The target was a copper chaperone from Desulfovibrio.

Target sequence: MKKLNVTGMHCGRCKAAVEEAAGKVPGVRSPVADPAAGLLSYEESAPVDREELKKAIQDTGFDVE

Starting antibody Fv, with its heavy (HC) and light (LC) chains each numbered sequentially: VH: QVQLVQSGAEVKKPGASVKVSCKAFGYTFTDHKIHWVRQAPGQGLEWVGWIAPKDGETNYAQKFQGRVTMTRDTSISTAYMELSRLRSDDTAVYYCARKNRYNLALDIWGQGTMVTVSS VL: DIQMTQSPSSVSASVGDRVTIACRASESIYVLLNWYQQRPGKAPQLLIYAADFLESGVPSRFSGSGSGTDFTLTINSLQPEDFATYYCQQSYRNNPTFGGGTKLEIK

Co-folded model of the target and the binder:
Amino acid sequence: MKKLNVTGMHCGRCKAAVEEAAGKVPGVRSPVADPAAGLLSYEESAPVDREELKKAIQDTGFDVE
Amino acid sequence: QVQLVQSGAEVKKPGASVKVSCKAFGYTFTDHKIHWVRQAPGQGLEWVGWIAPKDGETNYAQKFQGRVTMTRDTSISTAYMELSRLRSDDTAVYYCARKNRYNLALDIWGQGTMVTVSS
Amino acid sequence: DIQMTQSPSSVSASVGDRVTIACRASESIYVLLNWYQQRPGKAPQLLIYAADFLESGVPSRFSGSGSGTDFTLTINSLQPEDFATYYCQQSYRNNPTFGGGTKLEIK
């Protein structure tokens, strides 16, 4: 299980936007965002390009560390 | 206490450039992006672009690509927007606004800078 | 770009009235919608973020609702200081867009 820091999820209703963006990246499986912790957790069905994942989220209004 | 203070009004001729400043007070300048939004007389709000003060990354609206440059000086907590090859339809009030990275809203706005482009 | 459509473009109302303003996005923006108030000659001010959260200091007569593509701003019991122009803005993409504005005028 892998994790990314994601800032801007103010409430539980914002998590779907982050999970959708992450789920479009090849190899990302079961993305789960936690707004309170500011984290995206995901599993890999294949090796994930971490920079591609960051960019997919950064194309939204959210910030990634 | 938290505020953005912009440079004063400008009158320019077509073809010139203008550079507007936006100085931040009361927060850590590098923590939040600065957006620029303009408003022509009697019109709505139009997004111009943003700058991330931490690393200088920018994103410009397609309409302004090639004519706008956004920069910052972190030592004086100041963002800048320069618009070149001015034409009469660039006449507007130019606002800077802080995007709060935790709620994604433009929560603090500068007072605006009137830029008038006339022959 | 995500198109934001506000309606009505203007509304006339009296002090004490209840007013609603609509904002529609051209695609789902989840709850990532902000509302701003702009009084004549002044910079815009944040009222509501994430569809229905009031910014600090905003009176409770303001409320927001909606998700996906359809959103509303409601002002209960209008006060004289509420006569202004209101803008919605999507924050779902890193290139935000604004609605065309709704001018609220005294009747």

Every statement about binding derives from a predicted interface, with structures and outcomes alike computed rather than measured.

## Mutant 1

LC p.Tyr30His changed a CDR-L1 residue that lay against target Ala16 and Ala17 and hydrogen-bonded to Glu20 on the same helix. Predicted affinity rose, and this mutant became the working design. Histidine kept the same contacts, so they did not explain the gain, although a smaller polar ring may have suited the helix better.

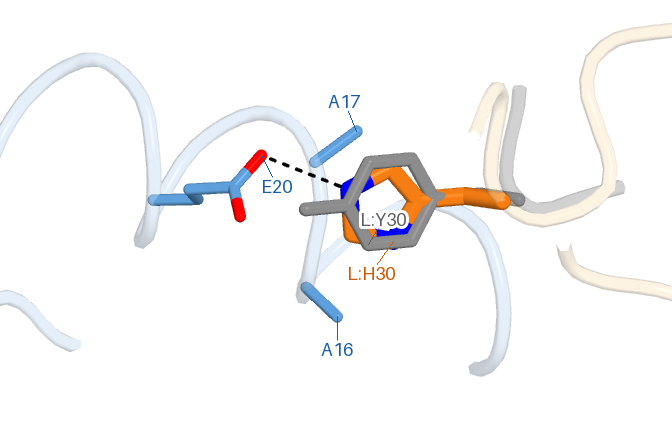
LC p.Tyr30His beside target Ala16, Ala17 and Glu20, with the old side chain gray, the new one orange and target residues blue. Only one of the repeated predictions is pictured each time, with dashes for its possible hydrogen bonds; the text counts only contacts that most of the models share.

## Mutant 2

HC p.Lys99His + LC p.Phe53Leu replaced a lysine hydrogen-bonded to the backbone of target Gly61 and a ring resting on target His10 and Cys11. Computed binding went down sharply. No reliable complex was obtained; histidine's shorter reach or the loss of the phenyl ring could have been responsible.

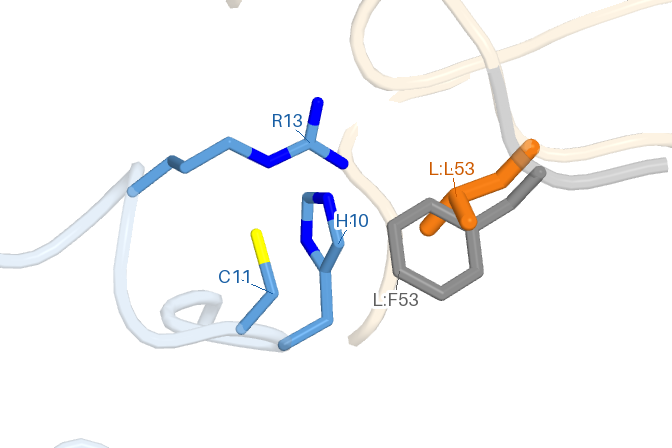
LC p.Phe53Leu with target His10, Cys11 and Arg13.

## Mutant 3

In CDR-L3, LC p.Tyr92Ser removed a tyrosine that covered target Ala17, hydrogen-bonded to Glu20 and paired its backbone with that of Gly61. A large fall in predicted affinity followed. The antibody could not be placed with confidence, perhaps because serine was too small to pack against the helix.

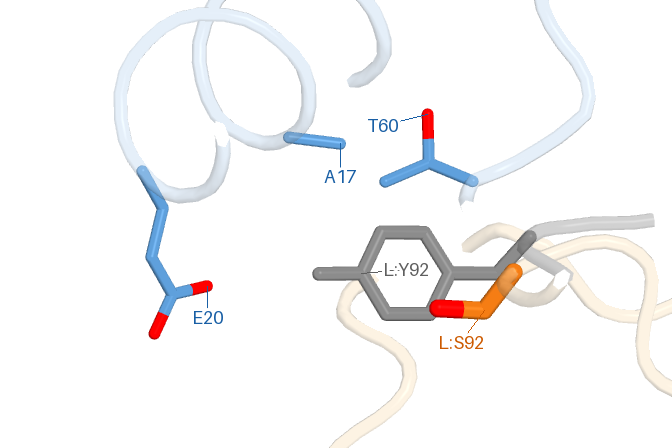
LC p.Tyr92Ser near target Ala17, Glu20 and Thr60.

## Mutant 4

HC p.Arg101Gln + LC p.Phe53Glu + LC p.Asn94Thr altered three loops. On the target, the arginine had contacted Thr7 and Gly8, the phenylalanine His10 and Cys11, and the asparagine Gln58 and Asp59. Predicted affinity fell steeply. No dependable pose emerged, and although a carboxylate in place of a packed ring was plausibly costly, no single mutation could be blamed.

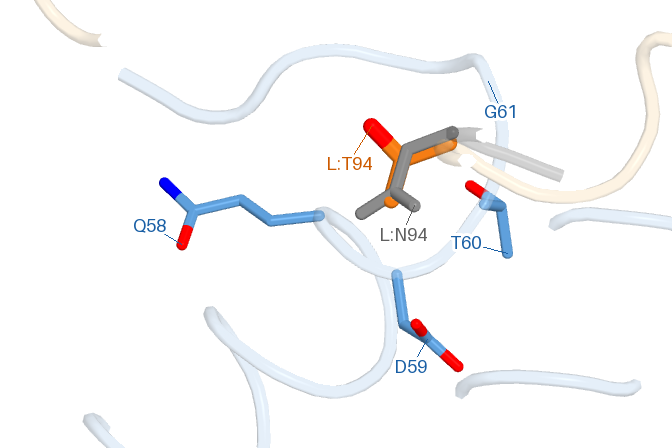
LC p.Asn94Thr alongside target Gln58 to Gly61.

## Mutant 5

HC p.Leu104Asn exchanged the CDR-H3 leucine that sat against target Gly8, Gly61 and Phe62. This mutation alone sent computed binding far down. The model found no convincing binding mode. Because asparagine is similar in size but polar, the result suggested that this glycine and phenylalanine surface needed a hydrophobic partner.

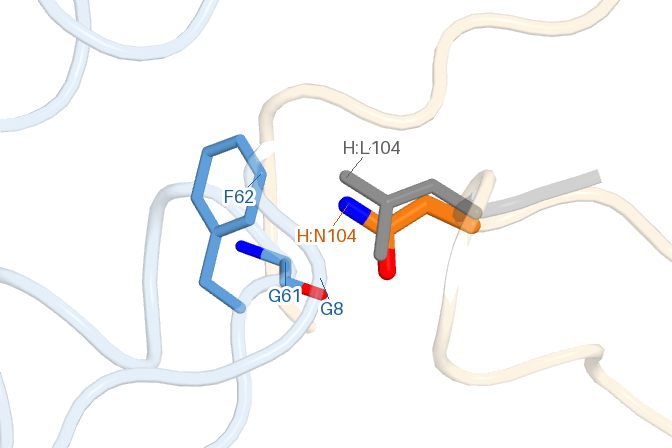
HC p.Leu104Asn with target Gly8, Gly61 and Phe62.

## Mutant 6

LC p.Asn94Lys replaced an asparagine that leaned on target Asp59 and hydrogen-bonded to the backbone at Gln58 and Asp59. Predicted affinity was essentially unchanged, and the mutation was not retained. Lysine gave up the bond to target Gln58 but added a salt bridge with Asp59 and a main-chain bond with Thr60, an apparently even trade.

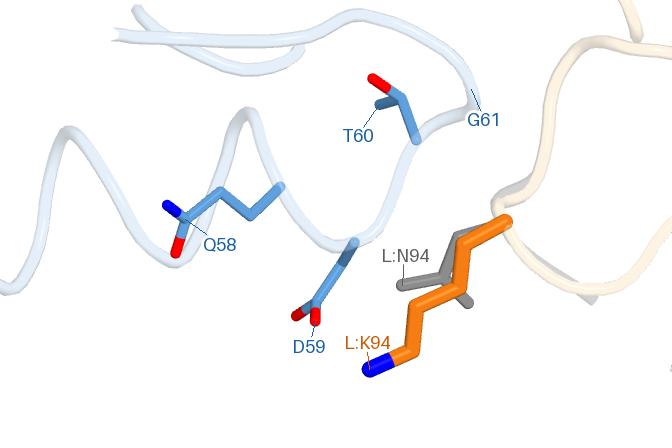
LC p.Asn94Lys beside target Gln58 to Gly61.

## Mutant 7

LC p.Leu32Val + LC p.Phe53Tyr changed the leucine touching target Phe62 and the ring over target His10 and Cys11. Computed binding went down markedly. Both new residues kept those partners, yet HC Arg101 and HC Tyr102 no longer lay against target Thr7. The shorter valine or the added hydroxyl may have shifted how the target sat across the two chains.

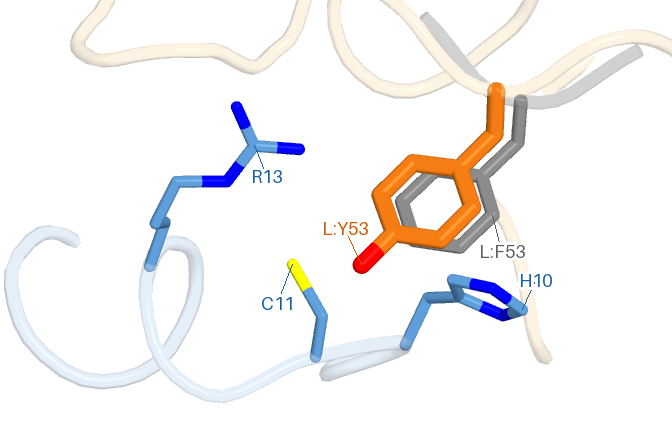
LC p.Phe53Tyr with target His10, Cys11 and Arg13.

## Mutant 8

LC p.Ala50Glu + LC p.Arg93His replaced an alanine that grazed target Arg13 and an arginine near the like charge of target Lys24. Predicted affinity fell far below that of the working design. Glutamate hydrogen-bonded to target His10, met Cys14 and made a backbone hydrogen bond with Arg13, while histidine only skimmed target Asp59 to Gly61. HC Arg101 and HC Tyr102 again lost their packing against target Thr7. The new contacts may not have repaid the cost of fitting a larger, charged group into the interface.

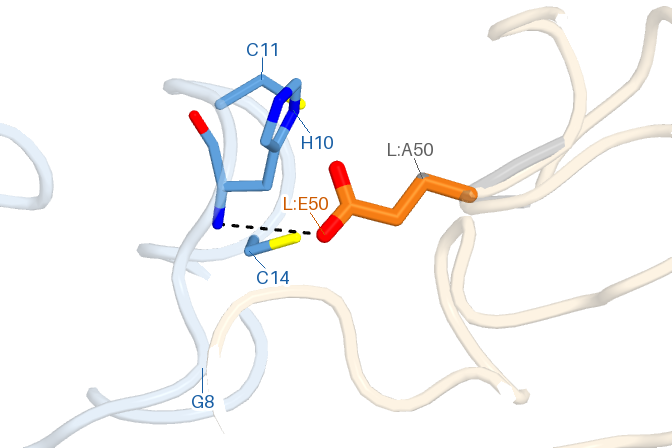
LC p.Ala50Glu among target Gly8, His10, Cys11 and Cys14.

## Mutant 9

HC p.Arg101Asn shortened a residue that lay along target Thr7 and shared a main-chain hydrogen bond with Gly8. The result was a steep fall in predicted affinity. Asparagine made only glancing contact with target Thr7, Gly8 and Asp63. HC Tyr102 also lost target Thr7, and LC Tyr49 its hydrogen bond to target His10, although LC Tyr92 gained contact with target Thr60. The long arginine probably helped to seat CDR-H3.

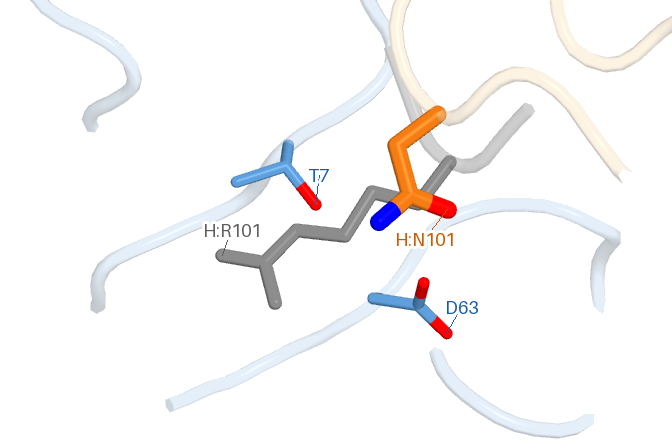
HC p.Arg101Asn near target Thr7 and Asp63.

## Mutant 10

LC p.Tyr49Leu + LC p.Ser91Ala changed a framework tyrosine that both packed against and hydrogen-bonded to target His10, and a serine in marginal contact with target Gly61. Computed binding went up substantially, and both mutations entered the working design. Leucine still rested on target His10 without the hydrogen bond, and alanine remained at the fringe of Gly61. Removing two hydroxyls may have lowered the cost of shedding water, but neither mutation was tested alone.

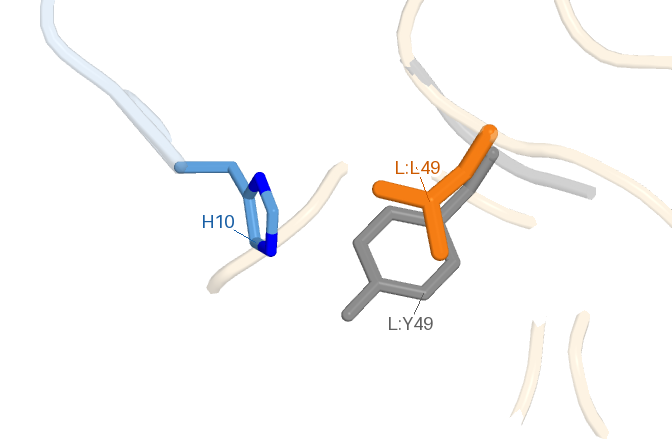
LC p.Tyr49Leu beside target His10.

## Mutant 11

HC p.Lys33Pro + LC p.Asn94Lys replaced the CDR-H1 lysine salt-bridged to target Asp63 and the asparagine now bonded to the target backbone from Gln58 to Thr60. Predicted affinity fell. Proline made no lasting contact, and LC Lys94 held only a hydrogen bond to target Gln58. Since the LC mutation had been neutral in an earlier background, the loss of HC Lys33 was the likelier cause.

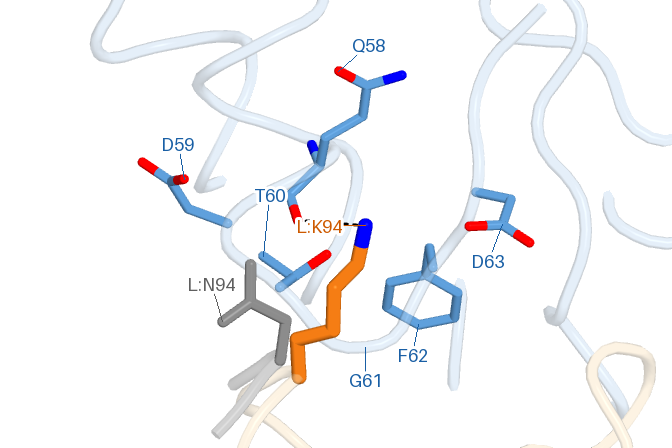
LC p.Asn94Lys with target Gln58 to Asp63.

## Mutant 12

HC p.Asp55Asn neutralized a CDR-H2 residue with no persistent target contact. Computed binding stayed about level, and the working design was kept. Asparagine likewise remained out of contact, which probably explained the indifference. LC Arg93 no longer lay near target Lys24, without evident benefit.

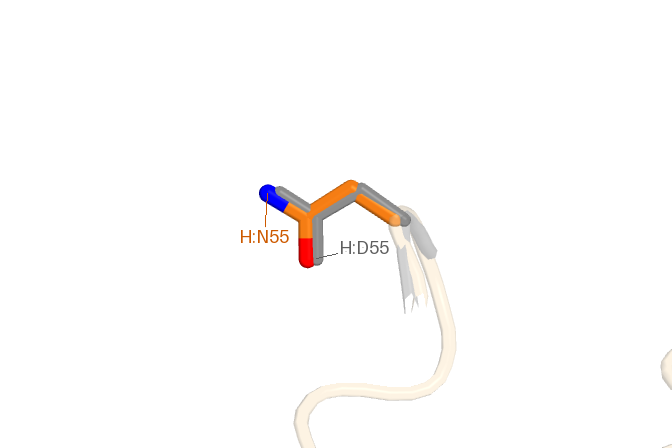
HC p.Asp55Asn, with no target residue close enough to be drawn.

## Mutant 13

HC p.Leu104Asp + LC p.His30Phe + LC p.Asn94Tyr changed the leucine on target Gly8, Gly61 and Phe62, the histidine on target Ala16, Ala17 and Glu20, and the asparagine along target Gln58 to Thr60. Predicted affinity fell heavily. No trustworthy structure resulted. A charge on the hydrophobic patch was a likely cause, consistent with mutant 5, though phenylalanine also lacked a donor for target Glu20.

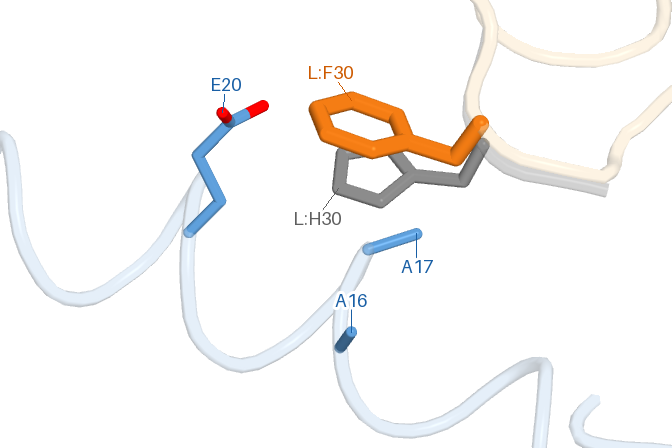
LC p.His30Phe laid onto the earlier design's pose, with target Ala16, Ala17 and Glu20.

## Mutant 14

LC p.Tyr92Met + LC p.Asn94Lys + LC p.Asn95Ser all lay in CDR-L3. The tyrosine had engaged target Ala17, Glu20 and Gly61, LC Asn94 had bound target Gln58 to Thr60, and LC Asn95 had no stable partner. Computed binding went up, and all three were carried forward.

Methionine kept the packing against target Ala17 and the backbone bond to Gly61, but not the bond to Glu20. Set against the serine of mutant 3, this suggested that nonpolar bulk mattered more than a hydroxyl. Lysine formed a salt bridge with target Asp59, serine stayed out of contact, and LC Arg93 was no longer close to target Lys24. The gain could not be assigned to any one mutation.

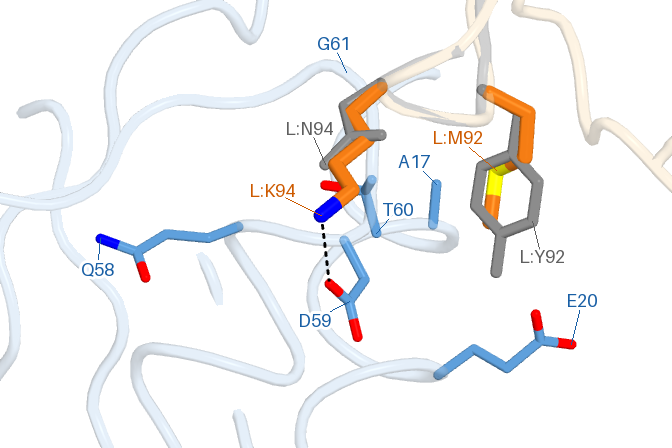
LC p.Tyr92Met + LC p.Asn94Lys with target Ala17, Glu20 and Gln58 to Gly61.

## Mutant 15

HC p.Tyr102Asn + LC p.Asp52Trp replaced a ring lying on target Thr7 and an aspartate salt-bridged to target Arg13. With this pair, predicted affinity fell. Asparagine only brushed target Thr7 to His10, while tryptophan lay against Arg13 without balancing its charge. HC Arg101 also lost a salt bridge that it had by then formed with target Asp63. Any of these losses could have contributed.

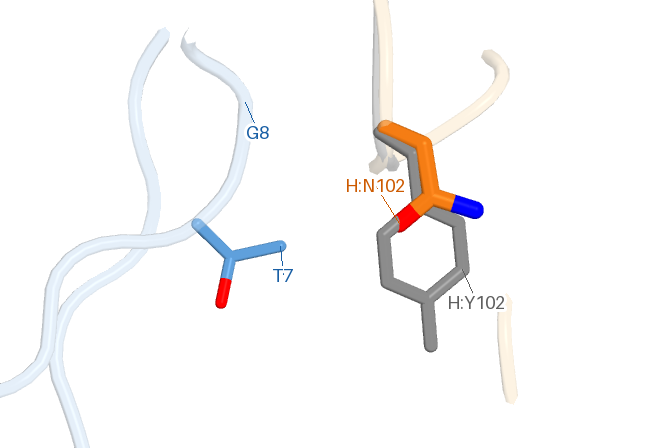
HC p.Tyr102Asn near target Thr7 and Gly8.

## Mutant 16

HC p.Lys33Tyr + HC p.Lys99Ala removed the lysines that bound target Asp63 and the Gly61 backbone, respectively. Computed binding went down by a wide margin. The complex could not be modelled reliably, probably because neither replacement offered a long, positively charged side chain to this loop.

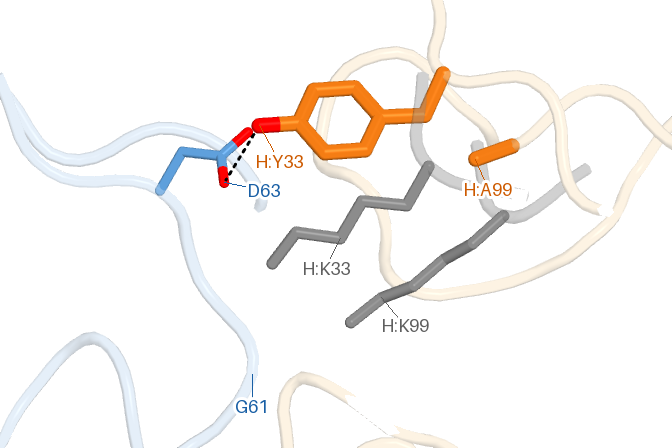
HC p.Lys33Tyr + HC p.Lys99Ala with target Gly61 and Asp63.

## The final design and the target's preferences

Mutant 14 ranked highest, with a confidently modelled interface and predicted affinity far above that of the start. It carried LC p.Tyr30His + LC p.Tyr49Leu + LC p.Ser91Ala + LC p.Tyr92Met + LC p.Asn94Lys + LC p.Asn95Ser.

Final sequence: VH: QVQLVQSGAEVKKPGASVKVSCKAFGYTFTDHKIHWVRQAPGQGLEWVGWIAPKDGETNYAQKFQGRVTMTRDTSISTAYMELSRLRSDDTAVYYCARKNRYNLALDIWGQGTMVTVSS VL: DIQMTQSPSSVSASVGDRVTIACRASESIHVLLNWYQQRPGKAPQLLILAADFLESGVPSRFSGSGSGTDFTLTINSLQPEDFATYYCQQAMRKSPTFGGGTKLEIK

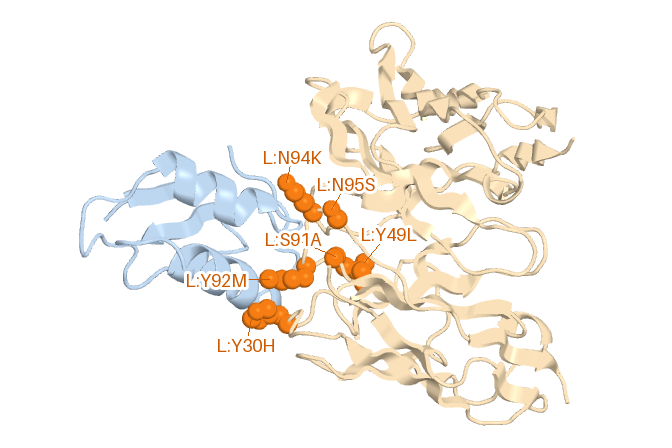
The whole final complex, with the target pale blue, the antibody pale orange and side chains differing from the start as orange spheres.

The predictions favored a hydrophobic center bordered by complementary charges. Single mutations gave the clearest support for HC Leu104 on target Gly8, Gly61 and Phe62, and for the long, basic HC Arg101, which finally met target Thr7, Asp63 and Glu65. Against the target helix, they supported histidine at LC position 30 and a bulky residue at LC position 92, where methionine also served.

Combined mutations pointed less directly to HC Lys33 for target Asp63, HC Lys99 for the target Gly61 backbone and LC Asp52 for target Arg13. They also favored packing by HC Tyr102 on target Thr7, LC Leu32 on target Phe62, and LC Leu49 and LC Phe53 around target His10. LC position 94 bonded to the target backbone as either asparagine or lysine. The predictions argued against polar residues at HC position 104, shortening the side chains that anchored the interface, removing the HC lysines and, more tentatively, replacing the small LC Ala50 with a larger, charged residue.